# Shaping a minibinder for a ferritin-like protein

A leucine in a methionine-rich loop marks this site on the target, a ferritin-like domain-containing protein from Rhodobacterales. Every structure and binding outcome here is computed, not measured.

Target: MATTVGTENTAEKLIENCILLEHDAIAAYDTVIERLDSAEYKAQVSAFRDDHHAHLDALRTLAEAHGVTPPTEGDMKQMLTTGKVKLADMMGDDASILRAMSTNESDTVSAYQHASENASLPAEMAGMVETALADEKRHKAWMESHSTAD

Starting minibinder: MDKEEKNALTVLLIHAAFFQIKSHSFNEKLAEAIAAANDPSLSEEEKAEARFDLEFQLDALNSSAGYLSEALEEYKEAVRRRKAREKKKKHQ

Co-folded model of the target and the binder:
């Protein structure tokens, strides 16, 4: 089921939920980057994570302008660090990891597509939504092209 | 276990980890929303904000559950394909 993020009825809720989504995306990247074998793939996926951080920075500026306290990072890193959630050592090849990640990018594509069509989208947010949507489509396409190990 | 199975299992394990994380986050926000609903010192706006946070986590959990279910089915198919190949080789 695709996310409903991006369909919010107010600018404030839209900004808030996009921030939460970006935190989730970054946490997903943090979970898997160290498990990639290819140094080239680690570098590329890390660059994609940097794009998410740039989106988050833009959203925080919008939050300040709209009187929204930006949501902070969730518990995901702590759960992984404390061993509450573990990834098995029996990982498949890099393509399989990238396939799992491409579904997370589908959620961010959907959210920013929704935001771009949302009547509540503030004019000052339109530019970052356009950039973020393009970034997420590029991330997804790259991951899909490298996830069909077969 | 062959390569197809290992790869499908890896996808399954990653989505299982994401689901466990989202389940924990959802449970935390559910507890907060219940506490807010029962706290007479909170405004209706504060109670509504707690419900809004819970709705976000429910959406995230539901999406994660979908990905997990799909990954499980793909893993089951990979196992079936390997067993079929082994049975065919055994009868040759």
């Amino acid at each position: 089921m695709a996310t409903t993020v991006g369909t919010e009825n107010t600018a404030e809720k839209l900004i808030e939920n996009c921030i939460l989504l970006e935190h989730d995306a970054i946490a997903a990247y943090d979970t898997v980057i160290e498990r990639l074998d290819s140094a080239e793939y680690k570098a590329q996926v890390s660059a994609f994570r940097d794009d998410h951080h740039a989106h988050l920075d833009a959203l925080r500026t919008l939050a300040e302008a709209h009187g929204v306290t930006p949501p902070t990072e969730g518990d995901m890193k702590q759960m992984l660090t404390t061993g509450k959630v573990k990834l098995a050592d029996m990982m498949g090849d890099d393509a399989s990891i990238l396939r799992a990640m491409s579904t997370n990018e589908s959620d961010t594509v959907s959210a920013y597509q929704h935001a771009s069509e949302n009547a509540s989208l503030p004019a000052e947010m339109a530019g970052m939504v356009e950039t973020a949507l393009a970034d997420e489509k590029r991330h997804k396409a790259w991951m899909e092209s490298h996830s069909t190990a077969d | 276990m062959d390569k197809e199975e290992k790869n499908a299992l890896t996808v399954l394990l990653i989505h299982a980890a994401f689901f466990q994380i989202k389940s924990h986050s959802f449970n935390e926000k559910l507890a907060e929303a219940i506490a807010a609903a029962n706290d007479p010192s909170l405004s209706e706006e504060e109670k509504a904000e707690a419900r809004f946070d819970l709705e976000f986590q429910l959406d995230a959990l539901n999406s994660s559950a979908g990905y997990l279910s799909e990954a499980l089915e793909e893993y089951k198919e990979a196992v079936r394909r390997r067993k079929a190949r082994e049975k065919k080789k055994k009868h040759q």

The binder's first helix lies along target Leu87 and Ala100, while its second reaches the target's N-terminus. Each candidate makes swaps in the parent, the best binder so far.

## 1. Positions 3 and 52

Aspartate in place of Lys3, tyrosine in place of Phe52: good or bad for predicted binding?

Bad; it drops. Position 3 loses its salt bridge to target Asp93, perhaps the cost, while Tyr52 trades packing on target Lys13 and Asn17 for a hydrogen bond to Asn9's backbone. The pose also shifts, obscuring the cause.

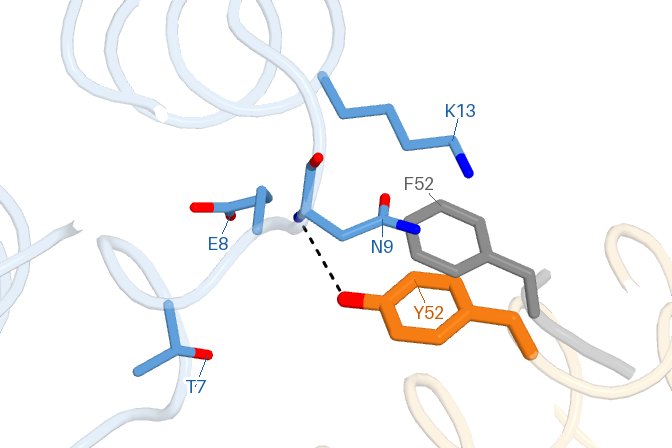
Tyrosine (orange) in place of Phe52 (gray, overlaid on the new pose), near target Asn9 and Lys13 (blue). Here and below, any dashes link polar atoms that lie close in one sampled model; the description keeps to bonds found in a majority of the models.

## 2. Position 17

True or false: phenylalanine in place of Ala17 weakens predicted binding.

False; it tightens. Alanine touches only target Leu87, whereas the ring also reaches Met76, Leu80, Val85 and Lys86, probably covering an underused hydrophobic patch. This becomes the parent.

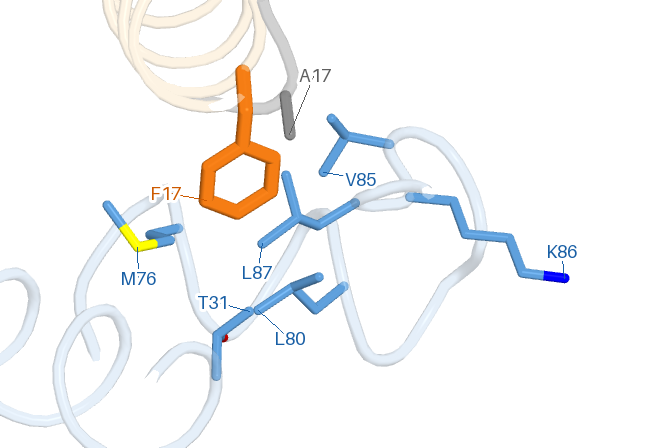
Phenylalanine in place of Ala17, with target Leu80, Val85 and Leu87.

## 3. Positions 17 and 74

Do histidine in place of Phe17 and serine in place of Glu74 improve predicted affinity?

No, it is poorer. Histidine hydrogen-bonds to target Lys86's backbone but leaves Met76, Leu80 and Val85; serine loses the salt bridge to target Arg99. A polar ring may suit this greasy patch badly, though the swaps are not separated.

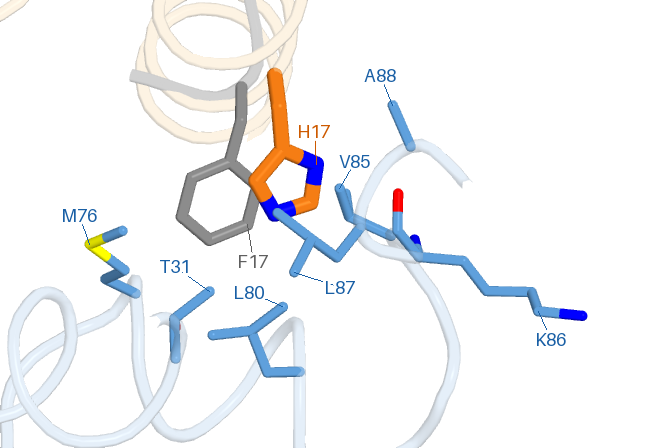
Histidine in place of Phe17, with target Lys86 and Leu87.

## 4. Positions 1 and 63

Which way do glycine in place of Met1 and glutamate in place of Ser63 shift modelled affinity?

Sharply downward. Glycine gives up packing on target Met91. Where serine only grazes the target, glutamate gains N-terminal contacts but brings negative charge beside Asp107. Either lost packing or repulsion could be responsible.

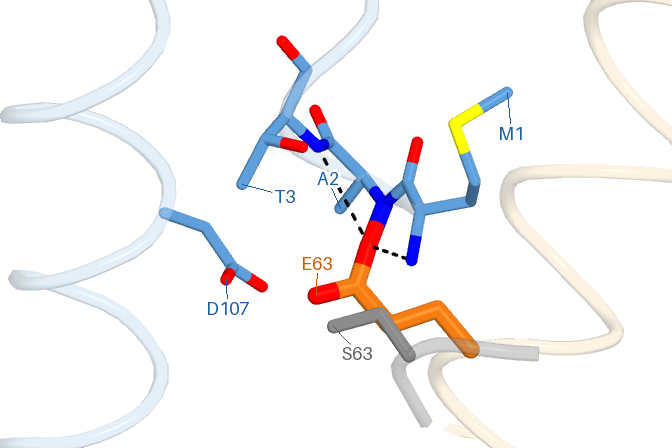
Glutamate in place of Ser63, with target Thr3 and Asp107.

## 5. Positions 16 and 56

Could you say whether glycine in place of Ala16, with isoleucine in place of Phe56, favors predicted binding?

Yes, it does, and both swaps are kept. Position 16 has no steady contact either way, and isoleucine merely brushes target Thr4, Val5, Glu8 and Asn17, where phenylalanine packs. These contacts do not explain the gain.

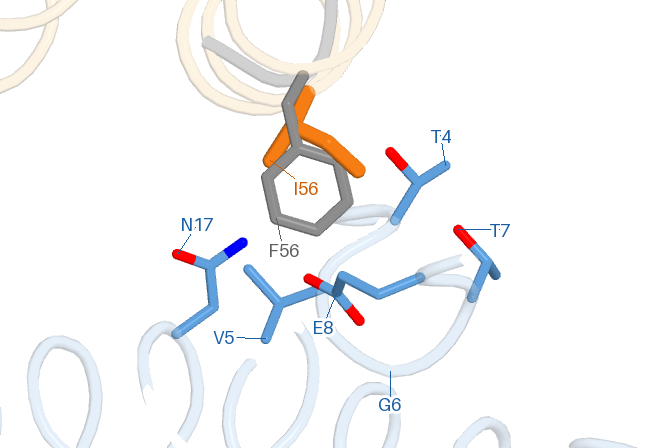
Isoleucine in place of Phe56, with target Thr4, Val5 and Glu8.

## 6. Position 53

Does tyrosine in place of Asp53 lose predicted affinity?

Yes, affinity is lost. A salt bridge to target Lys13 gives way to a hydrogen bond with Glu16, suggesting that the charge pair is worth more.

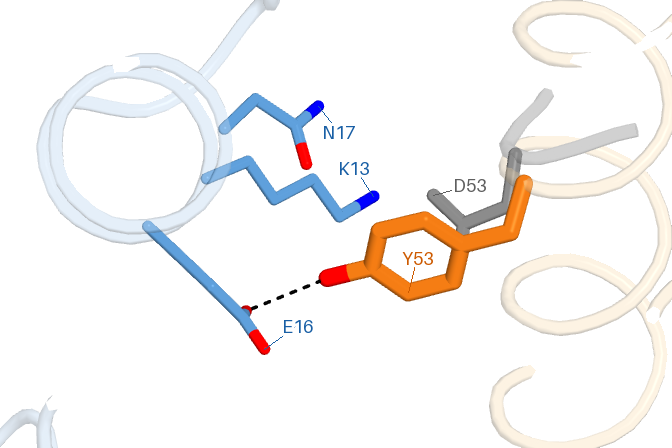
Tyrosine in place of Asp53, with target Lys13 and Glu16.

## 7. Positions 14, 18 and 28

Valine in place of Ile14, tryptophan in place of Phe18, alanine in place of Glu28: good idea or bad?

Bad; predicted binding drops steeply. Valine keeps target Ala100 but loses Met90 and Ile97. Tryptophan adds target Ala28 and Asn104, and alanine removes a like charge near target Asp75. The shorter valine or bulkier tryptophan may spoil the fit.

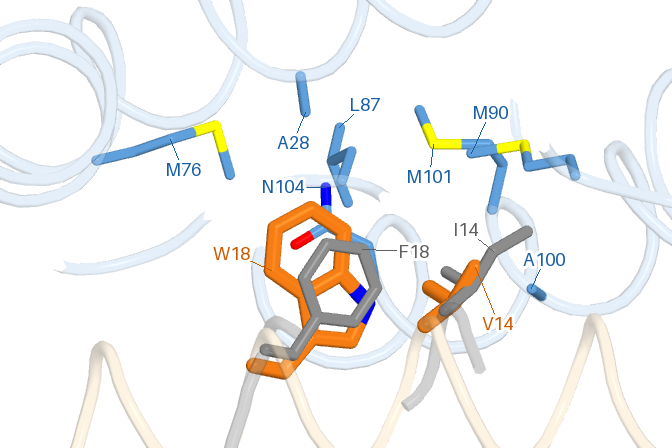
Tryptophan in place of Phe18 and valine in place of Ile14, with target Ala28, Met90 and Ala100.

## 8. Positions 11, 14 and 52

True or false: glutamate in place of Val11, leucine in place of Ile14 and tyrosine in place of Phe52 weaken predicted binding.

False; it strengthens, and all are carried forward. Glutamate keeps target Ser96 and adds a salt bridge to Arg99. Leucine exchanges target Met90 for Leu87, and tyrosine hydrogen-bonds to target Thr7's backbone. No swap earns sole credit; Tyr52 also appears in the weaker first candidate.

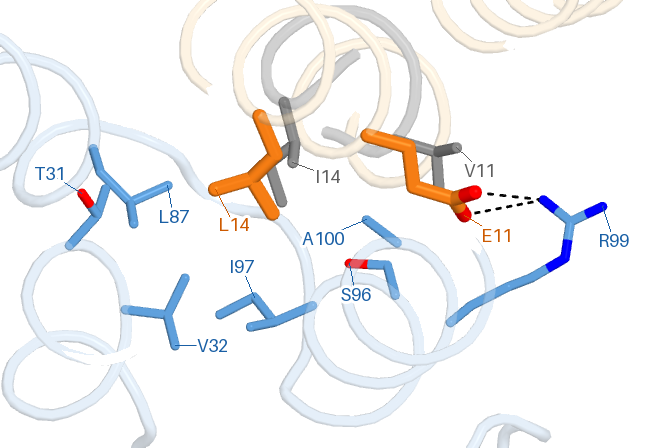
Leucine in place of Ile14 and glutamate in place of Val11, with target Leu87 and Arg99.

## 9. Positions 7, 11 and 52

Do tyrosine in place of Asn7, glutamine in place of Glu11 and asparagine in place of Tyr52 improve predicted affinity?

No, it is about equal, so the parent stays. Hydrogen bonds to target Asp93 and Thr7 go, as does the Arg99 salt bridge. Tyr7's broader packing, over target Ala95, Arg99 and Ala149, may compensate.

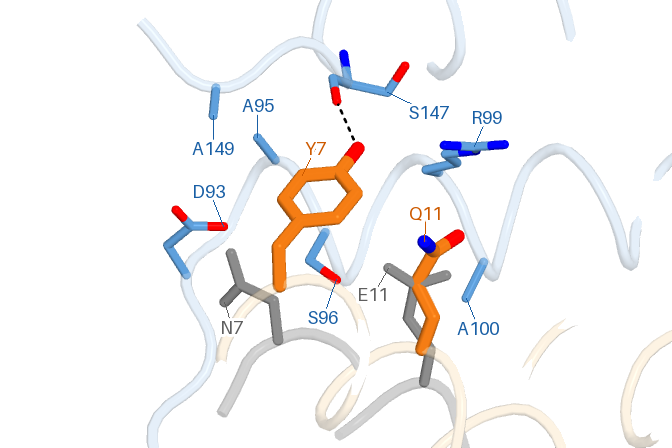
Tyrosine in place of Asn7 and glutamine in place of Glu11, with target Asp93, Arg99 and Ala149.

## 10. Position 6

Which way does alanine in place of Lys6 shift modelled affinity?

Neither way. Both residues pack on target Met91, so lysine's length and charge seem dispensable. The parent stands.

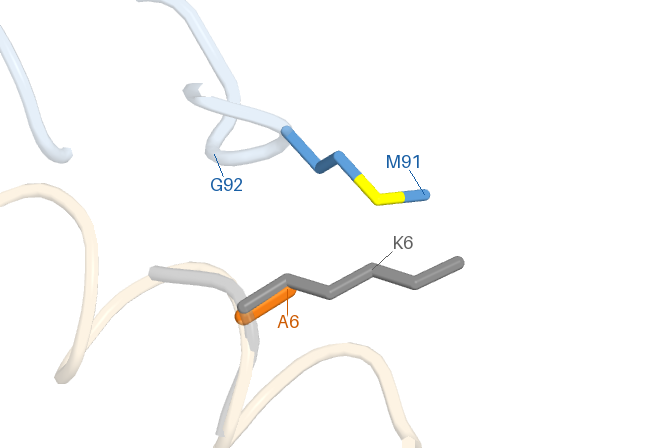
Alanine in place of Lys6, with target Met91.

## 11. Position 74

Is aspartate in place of Glu74 favorable for predicted binding?

It is neutral and is not kept. The shorter acid loses the salt bridge to target Arg99, which apparently matters little, perhaps because binder Glu11 also pairs with that arginine.

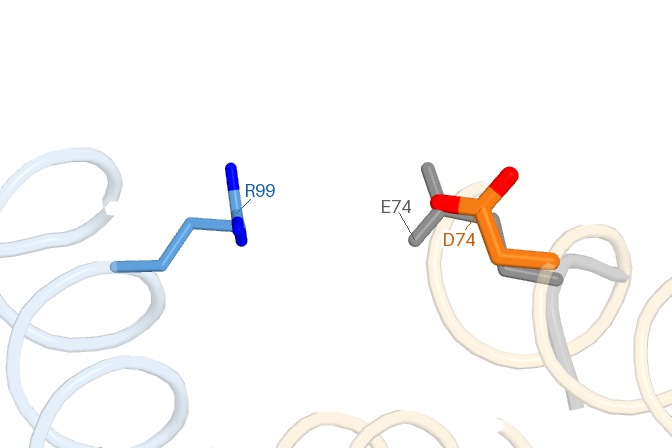
Aspartate in place of Glu74, with target Arg99.

## 12. Position 11

Does aspartate in place of Glu11 lose predicted affinity?

No, affinity is preserved. Aspartate retains the salt bridge to target Arg99 without glutamate's packing on Ser96 and Ala100, so either length seems adequate. Glu11 stays.

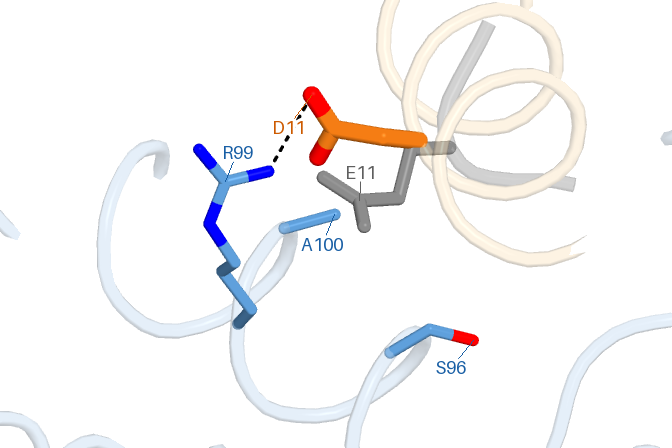
Aspartate in place of Glu11, with target Ser96, Arg99 and Ala100.

## 13. Positions 13, 25 and 49

Glutamine in place of Leu13, arginine in place of Ser25, glycine in place of Glu49: good or bad for predicted binding?

Good; it rises, making this the parent. Glutamine keeps target Met90 and adds a hydrogen bond to Asp89's backbone. Arginine turns serine's hydrogen bond with target Asp24 into a salt bridge and reaches Leu20 and Glu73's backbone. Position 49, previously out of contact, grazes target Lys13. The new polar links plausibly help, though none is tested alone.

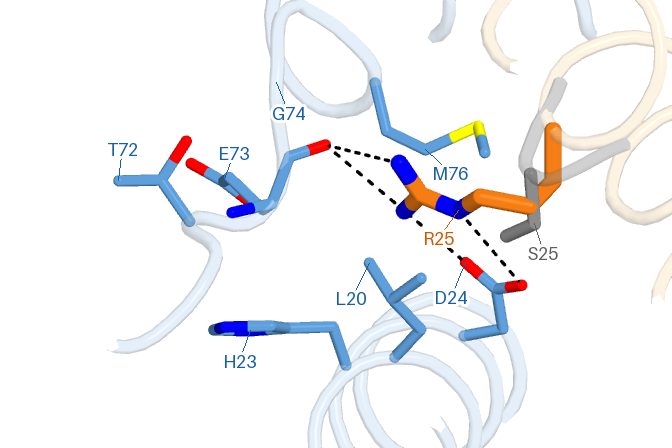
Arginine in place of Ser25, with target Leu20, Asp24 and Glu73.

## 14. Position 17

True or false: leucine in place of Phe17 weakens predicted binding.

False; it is roughly equal. Leucine holds target Thr31 and Leu87 while losing Leu80, Val85 and Lys86. A sizeable hydrophobic group appears sufficient here, even without a ring. Phe17 remains.

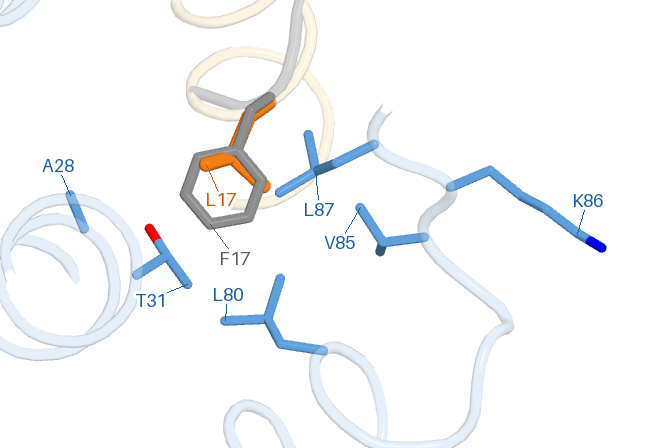
Leucine in place of Phe17, with target Thr31 and Leu87.

## 15. Positions 11, 15 and 21

Do tyrosine in place of Glu11, tyrosine in place of His15 and methionine in place of Ile21 improve predicted affinity?

No, it is poorer. The tyrosines add hydrogen bonds around target Ala100, Thr103 and Asn104, and methionine adds Ala27. However, binder position 11 loses its salt bridge to target Arg99, and binder Lys22 its bridge to Asp24. The added bulk may disturb the fit.

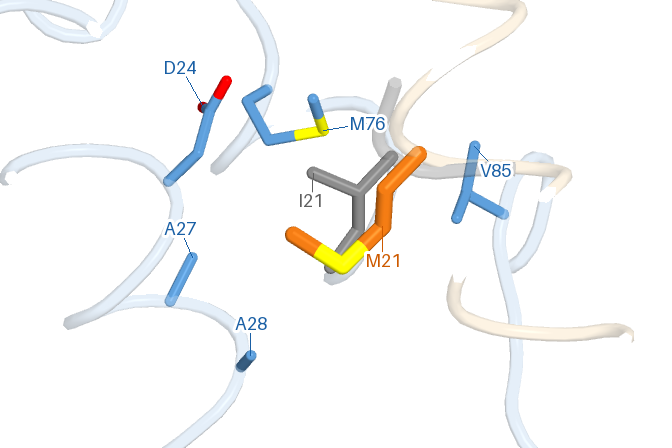
Methionine in place of Ile21, with target Asp24, Ala27 and Met76.

## 16. Position 14

Which way does glutamine in place of Leu14 shift modelled affinity?

Neither way, and the parent stays. Glutamine keeps target Ile97 and Ala100, while hydrogen bonds to Thr31 and Arg35 may offset losing Leu87 and Met90.

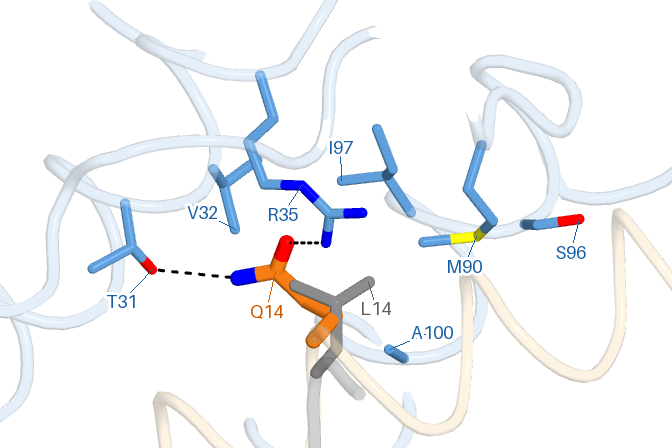
Glutamine in place of Leu14, with target Thr31, Arg35 and Ile97.

## What this target wants

Candidate 13 is the best overall, predicted to bind far better than the start through a confidently modelled interface.

Final sequence: MDKEEKNALTELQLHGFFFQIKSHRFNEKLAEAIAAANDPSLSEEEKAGARYDLEIQLDALNSSAGYLSEALEEYKEAVRRRKAREKKKKHQ

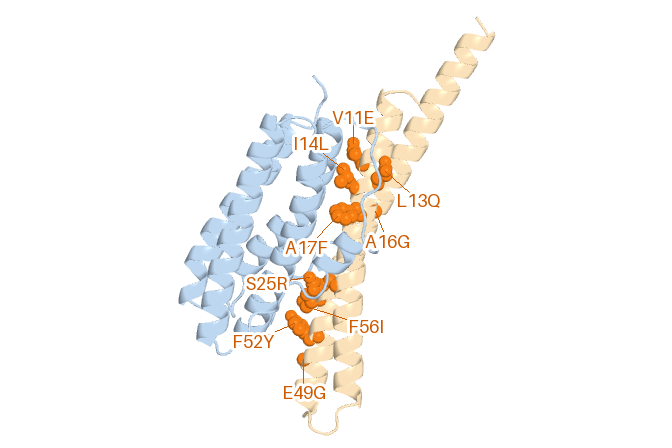
The final complex, with the target pale blue, the binder pale orange and changed side chains as orange spheres.

The predictions favor a hydrophobic center on the binder's first helix: phenylalanine or leucine at 17 against target Leu87, flanked by Phe18, Ile21 and a residue at 14 that reaches target Ile97, such as leucine or glutamine.

Around it, they favor complementary charges, most clearly binder Asp53 opposite target Lys13. Binder Arg25 opposite Asp24 and an acid at 11 opposite Arg99 have support as parts of combinations. Binder positions 6 and 74 tolerate shorter side chains.

The models argue against tyrosine at 53. On the less certain evidence of combined swaps, they also disfavor losing binder Lys3 or Met1, histidine at 17, glutamate at 63 beside target Asp107, valine at 14 with tryptophan at 18, and extra bulk across 11, 15 and 21.